Designing a nanobody against methylated-DNA--protein-cysteine methyltransferase

Target sequence: MKHFYEKVYEITRQVPAGKVTTYGLIARSIGSPQSARMVGWALNAKKAWLDGIPAHRVVNRKGLLTGSKYFPGNSMAELLENEGIEIDNNQIIDLDKHLWDPSQF

Starting nanobody: EVQLLESGGGEVQPGGSLRLSCAASGFTISSYFMSWYRQAPGKQREWVSIISSSGITFYAESVKGRFTISRDNAKNTLYLQMSSLRAEDTAVYYCARLTNVDDFDPDGTDKDYWGQGTLVTVKP

Predicted structure:
């Protein structure tokens, strides 16, 4: 049986540089659409950070960087900006332009 | 009207076990995501474990393999079975009924329903 965390990490690894997805879209793609809050907790776990999971590419449904406090030095925004995504007031400018929907699988 | 009443806390030696209970009233426990949190003195409240409305369980890294969340729908009661207890598990443990499960905002727990807590002390 594949654990929820493993499914979340598998999907998150697929998010390309310069794109983002949402906690809710990941939850839907793994068949658990009401688990977006749990997706967020999985991605802020120490194991995700140590395994190099691109958790910075996952934002809330409004494009807010709600996971940013789990990154060293508030580096989530810097990582996204280095990938060509503009951030203003802890929120992605023009979210639809950068959105990657894993449910295409 | 919604009430959550934790019990089962106490003092225990390292390596020991405790079972916490959370009696719920005013709602059906299986219709909601239910969770345990804990707060050590002088520290921020931290998530411990959660059970989804469909019964899928998740655990914080620090307790995985030692704690088991479960529920008894007939008794409308949530449980946390704790084993291999360590000094760092000393905290007040809170039962919670989660709201806003359809998005992630770690500062958004103000809409959750909370019990009053039960103290667990693991002797040094």
């Amino acid at each position: 049986m594949k654990h929820f965390y493993e499914k979340v990490y598998e999907i998150t690894r697929q998010v390309p540089a310069g794109k983002v997805t949402t906690y809710g879209l990941i939850a839907r793609s793994i068949g658990s659409p009401q688990s977006a809050r749990m997706v967020g907790w999985a991605l802020n776990a120490k194991k995700a950070w140590l395994d190099g999971i691109p958790a910075h590419r996952v934002v809330n449904r409004k494009g807010l960087l709600t996971g940013s406090k789990y990154f060293p030095g508030n580096s989530m925004a810097e990582l996204l900006e280095n990938e060509g995504i503009e951030i203003d007031n802890n929120q992605i400018i023009d979210l639809d332009k950068h959105l990657w929907d894993p449910s295409q699988f | 009207e919604v009430q959550l009443l934790e019990s089962g806390g106490g003092e225990v030696q390292p390596g020991g076990s405790l079972r916490l209970s959370c009696a719920a009233s005013g709602f059906t426990i299986s219709s909601y995501f239910m969770s345990w949190y804990r707060q050590a003195p002088g520290k921020q409240r931290e998530w411990v474990s959660i059970i989804s409305s469909s019964g899928i369980t998740f655990y914080a890294e620090s307790v995985k393999g030692r704690f088991t969340i479960s529920r008894d729908n007939a008794k409308n009661t949530l449980y946390l079975q704790m084993s291999s207890l360590r000094a760092e598990d000393t905290a007040v443990y809170y039962c919670a009924r989660l709201t806003n499960v359809d998005d992630f905002d770690p500062d958004g727990t103000d809409k959750d329903y909370w019990g009053q807590g039960t103290l667990v002390t693991v002797k040094p």

The site on the target, methylated-DNA--protein-cysteine methyltransferase, combined a helical stretch carrying R37, M38 and W41 with loop residues such as N60, R61 and T66. It offered both hydrophobic surface and positive charge. The starting nanobody met it with all three binding loops, CDR1 to CDR3, and with its framework residue W47. Residues are numbered sequentially along each chain, not by an antibody scheme.

Each design was made from the best one so far, the parent sequence, and compared with it. All structures and binding effects here were computed and would need confirming by experiment.

Design 1. Owing to F58I+D103L, the predicted complex weakened greatly. In the parent sequence, the nanobody's F58 in CDR2 lay against target F4, Y5 and M38. Its D103 in CDR3 touched target N60 and held target R61 by a salt bridge and a hydrogen bond to the backbone. The variant had no reliable binding pose. Losing either the aromatic ring or the negative charge could have hurt, and the paired mutations could not be told apart.

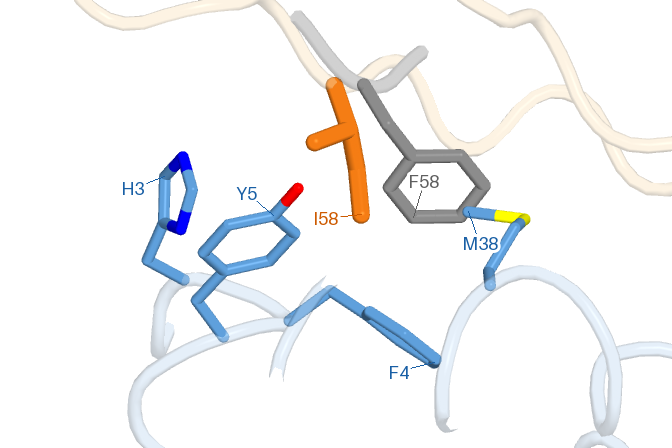
F58I beside target H3, F4, Y5 and M38, with the old side chain in gray, the new one in orange and target residues in blue. Dashes in these pictures mark polar contacts in a single prediction; some don't hold up in repeat predictions, and the text doesn't count them.

Design 2. Following L98A, predicted binding to the target was reduced. This CDR3 leucine had rested against target R37, and the alanine variant could not be placed with confidence. Arginine has a hydrocarbon stem beneath its charged tip, and alanine was probably too short to keep the nonpolar contact that leucine offered.

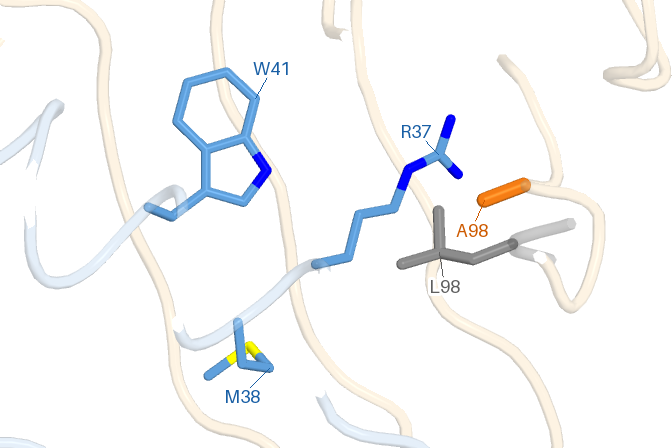
L98A with target R37, M38 and W41.

Design 3. For D112I, the model expected binding to fall. The nanobody's D112, late in CDR3, had formed a salt bridge with target R37. Isoleucine cannot pair with a charge, so the arginine may have been left without an acidic partner, although the variant's pose was too uncertain to show this.

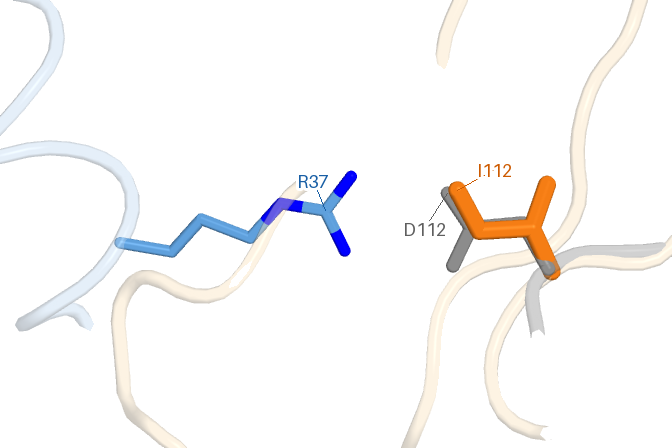
D112I laid onto the parent's pose, next to target R37.

Design 4. The F104W variant was compared with the parent sequence, and its predicted binding was judged worse. F104 in CDR3 had nestled among target Y23, R37, G40, W41, T66 and Y70, with its backbone hydrogen-bonded to T66. No dependable pose emerged with tryptophan. It is also aromatic, but its larger double ring may not have fitted such close surroundings.

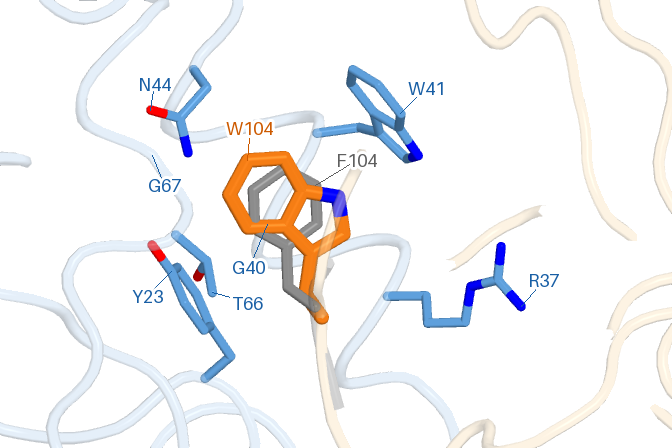
F104W among target Y23, R37, G40, W41, N44, T66 and G67.

Design 5. Once D103E+K111Y was in the sequence, computed affinity was lower. Both mutations were in CDR3, where D103 had engaged target N60 and R61 and K111 had made no lasting target contact. Glutamate keeps the charge but adds a carbon, which might have misaligned the bonds to R61. The new contacts were unresolved, however, and the tyrosine could also have contributed. The starting nanobody remained the parent sequence.

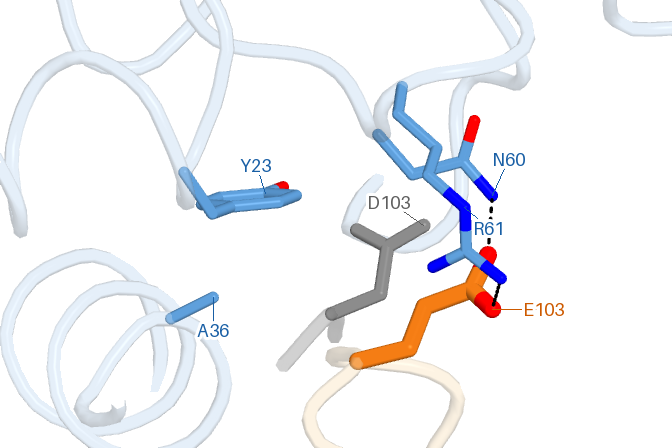
D103E with target Y23, A36, N60 and R61.

Design 6. Owing to F33E, the modelled complex strengthened greatly. The CDR1 phenylalanine had leaned on target Q34, S35 and M38. Glutamate kept the M38 contact, lay against target R37 and formed a salt bridge with it. Elsewhere, the nanobody's W47 and F58 reached target A45 and its I50 met R37, while its D112 lost the bridge to R37 and its P106 left target K69. Position 33 seemed a better place from which to pair with that arginine. This design became the parent sequence.

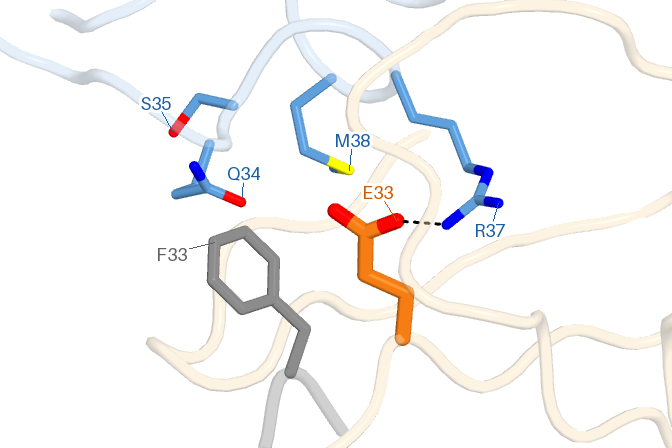
F33E with target Q34, S35, R37 and M38.

Design 7. Following I56F, predicted binding was sharply reduced. I56 in CDR2 had sat against target F4 and M38, and the variant found no convincing pose. Phenylalanine suits such hydrophobic neighbours chemically, so the likelier problem was its greater size and flat shape.

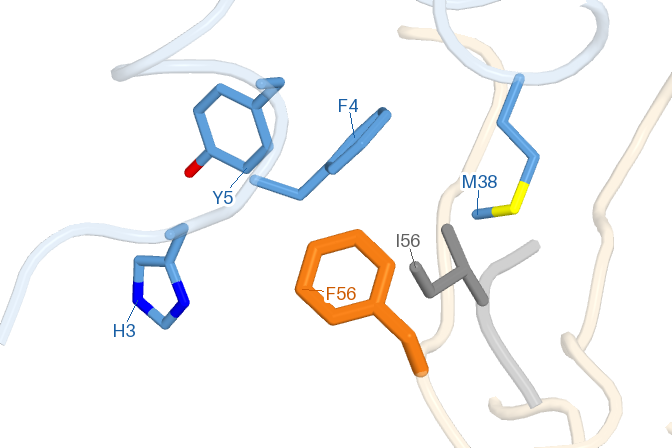
I56F with target H3, F4, Y5 and M38.

Design 8. For I50D+V101Y, the model expected binding to fall steeply. I50 in CDR2 had touched target R37, M38 and W41. Aspartate lost M38 but made a salt bridge with R37 and a hydrogen bond to W41, which it still touched. In CDR3, the backbone hydrogen bond from V101 to target R61 disappeared, and the tyrosine only grazed target P33 and Q34. Other contacts shifted too: target R37 gained hydrogen bonds from the nanobody's Y37 and D105 but lost one from its T99, and the nanobody's E33 and F58 left target M38 and A45 respectively. The new polar bonds apparently did not repay these losses, though neither mutation could be blamed alone.

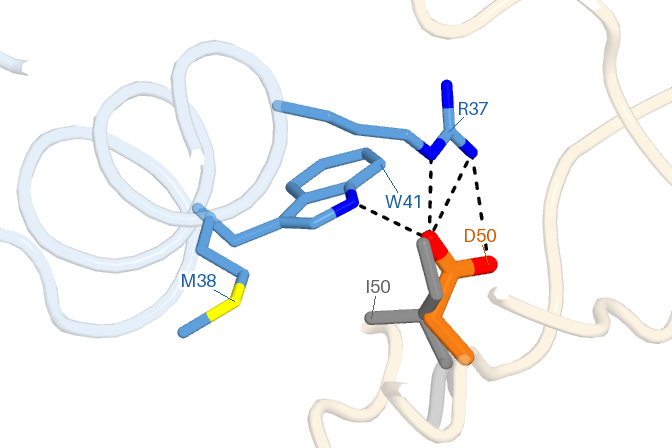
I50D with target R37, M38 and W41.

Design 9. The F104S variant was set against the parent sequence, and its computed binding was far worse. In this parent, the CDR3 ring contacted target Y23, R37, G40, W41, N44 and T66. The serine variant gave no trustworthy structure of the complex, but so small and polar a side chain would probably have left that space unfilled.

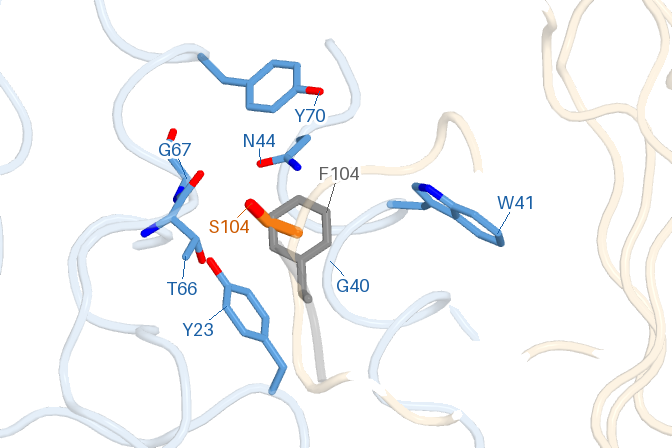
F104S among target Y23, G40, W41, N44, T66, G67 and Y70.

Design 10. Once E33F+S53Q was in the sequence, predicted affinity was much lower. The first mutation removed the CDR1 glutamate that bridged to target R37, and the second replaced a CDR2 serine with no stable target contact. The resulting pose was uncertain. Given design 6, the lost salt bridge was the natural suspect, but this pair did not isolate it.

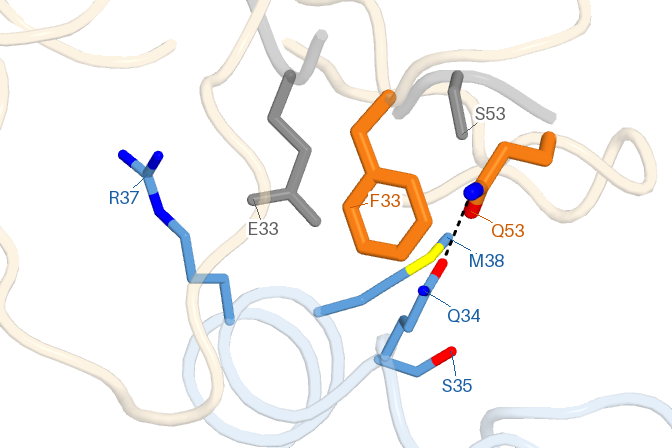
E33F+S53Q with target Q34, S35, R37 and M38.

Design 11. Owing to I50L, the predicted complex weakened markedly. The CDR2 isoleucine had fitted against target R37, M38 and W41, whereas the leucine variant could not be positioned reliably. The two side chains are alike in size and hydrophobicity but branch at different carbons, which suggested that this spot depended on exact shape.

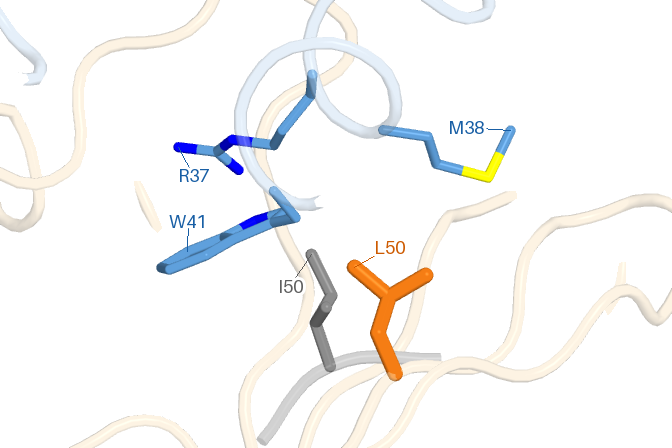
I50L with target R37, M38 and W41.

Design 12. Following L98D, modelled binding was greatly reduced. An acid beside target R37 might look attractive, but it replaced the CDR3 leucine that lay against that arginine, and no clear pose remained. Together with L98A, this suggested that position 98 needed nonpolar bulk. Aspartate may also have crowded negative charge near the nanobody's E33, already paired with R37.

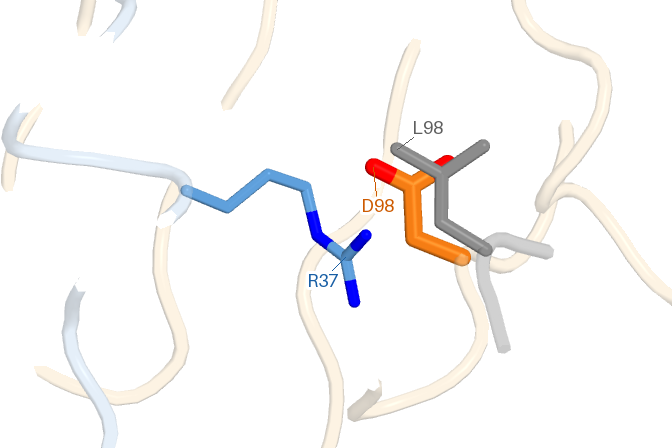
L98D next to target R37.

Design 13. For S52N+G108D, the model expected binding to rise. Asparagine at CDR2 position 52 touched target M38, as serine had, and CDR3 position 108 had no persistent target contact before or after. The backbone hydrogen bond to target R37 passed from the nanobody's T99 to its N100, and its V101 gained a backbone-to-backbone bond with target A36. CDR3 may have settled differently, but the gain could not be assigned to either mutation. Both joined F33E in the parent sequence.

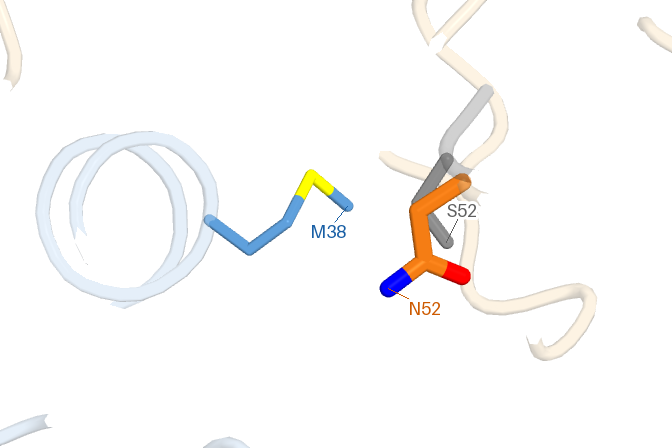
S52N next to target M38.

Design 14. The F104M variant was weighed against the new parent sequence, and its predicted binding was judged much worse. The CDR3 phenylalanine had still been surrounded by target Y23, R37, G40, W41, N44 and T66, while methionine yielded no credible pose. Methionine is hydrophobic but flexible and has no ring. With tryptophan and serine also disfavored, the site appeared to prefer phenylalanine's particular size and flatness.

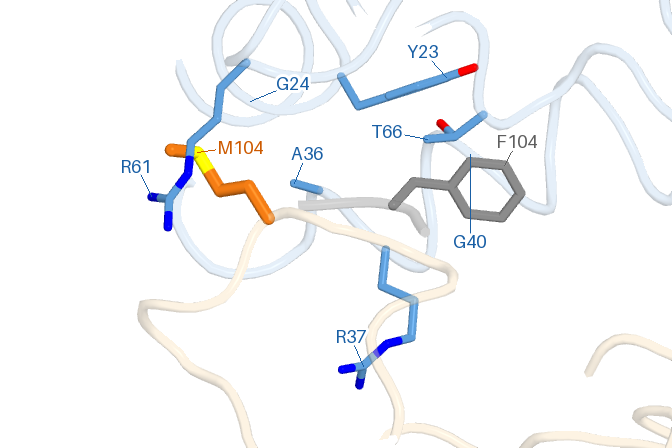
F104M laid onto the parent's pose, among target Y23, G24, A36, R37, G40, R61 and T66.

Design 15. Once S53Q was in the sequence, predicted affinity was higher. Neither serine nor glutamine at this CDR2 position kept in contact with the target. The backbone hydrogen bond to target R37 returned from the nanobody's N100 to its T99, and its V101 lost the bond to target A36. These contacts did not explain the gain. The result did point further toward E33F as the trouble in design 10, albeit in a different parent. S53Q was carried forward.

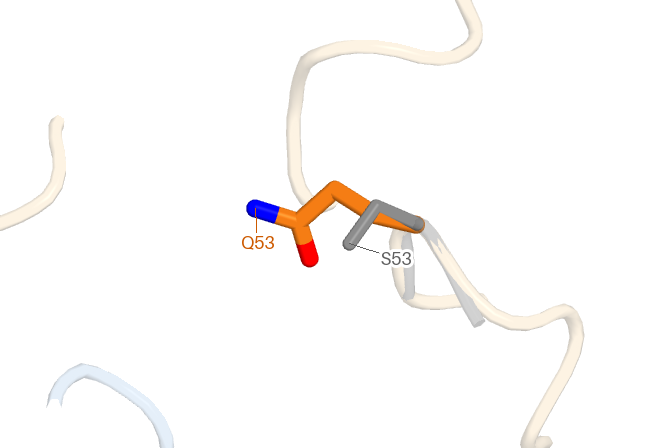
S53Q, with no target residue near enough to be drawn.

Design 16. Owing to E33F+T99D, the computed complex weakened severely. Both positions had engaged target R37, E33 in CDR1 through its salt bridge and T99 in CDR3 through a backbone hydrogen bond. The variant's contacts could not be established. An acid at 99 apparently did not substitute for the one at 33, and it may have done harm of its own. Neither mutation was kept.

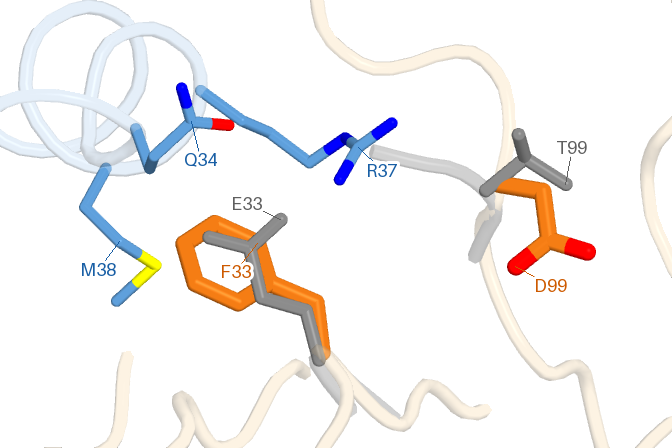
E33F+T99D laid onto the parent's pose, with target Q34, R37 and M38.

The best overall was design 15, carrying F33E+S52N+S53Q+G108D. It was predicted to bind far better than the starting nanobody, and its interface was modelled with confidence.

Final nanobody: EVQLLESGGGEVQPGGSLRLSCAASGFTISSYEMSWYRQAPGKQREWVSIINQSGITFYAESVKGRFTISRDNAKNTLYLQMSSLRAEDTAVYYCARLTNVDDFDPDDTDKDYWGQGTLVTVKP

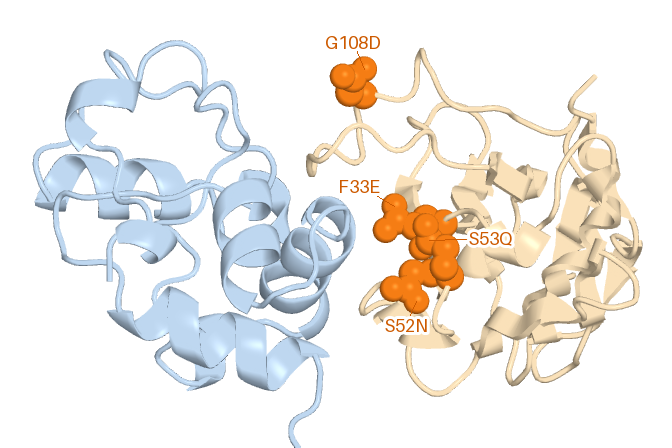
The whole final complex, with the target in pale blue, the nanobody in pale orange and the side chains that differ from the start as orange spheres.

The predictions favored a binder that met target R37 in several ways at once: with a glutamate at position 33 for its charge, a leucine at 98 for nonpolar contact, and a hydrogen bond from the CDR3 backbone. Around it, they favored closely fitted hydrophobic side chains, with the binder's F104 among target Y23, G40 and W41, its I50 against target M38 and W41, and its I56 against target F4 and M38. The binder's aromatic W47 and F58 extended this surface to target A45. Its acidic D102, D103 and D107 paired with target R28, R61 and K69 respectively, though none of those five binder residues was mutated alone. The predictions also favored Q53 and the N52 and D108 pair in the binder, for less clear reasons.

The changes to avoid, by the same predictions, were restoring phenylalanine at 33, replacing F104, shrinking or charging L98, and reshaping I50 or I56, even with another hydrophobic residue. Adding negative charge was not enough in itself, since designs with aspartate at 50, 98 or 99 all fared much worse, two of them alongside another mutation. In the models, this target favored a well-placed acid beside R37 with the surrounding hydrophobic fit left intact.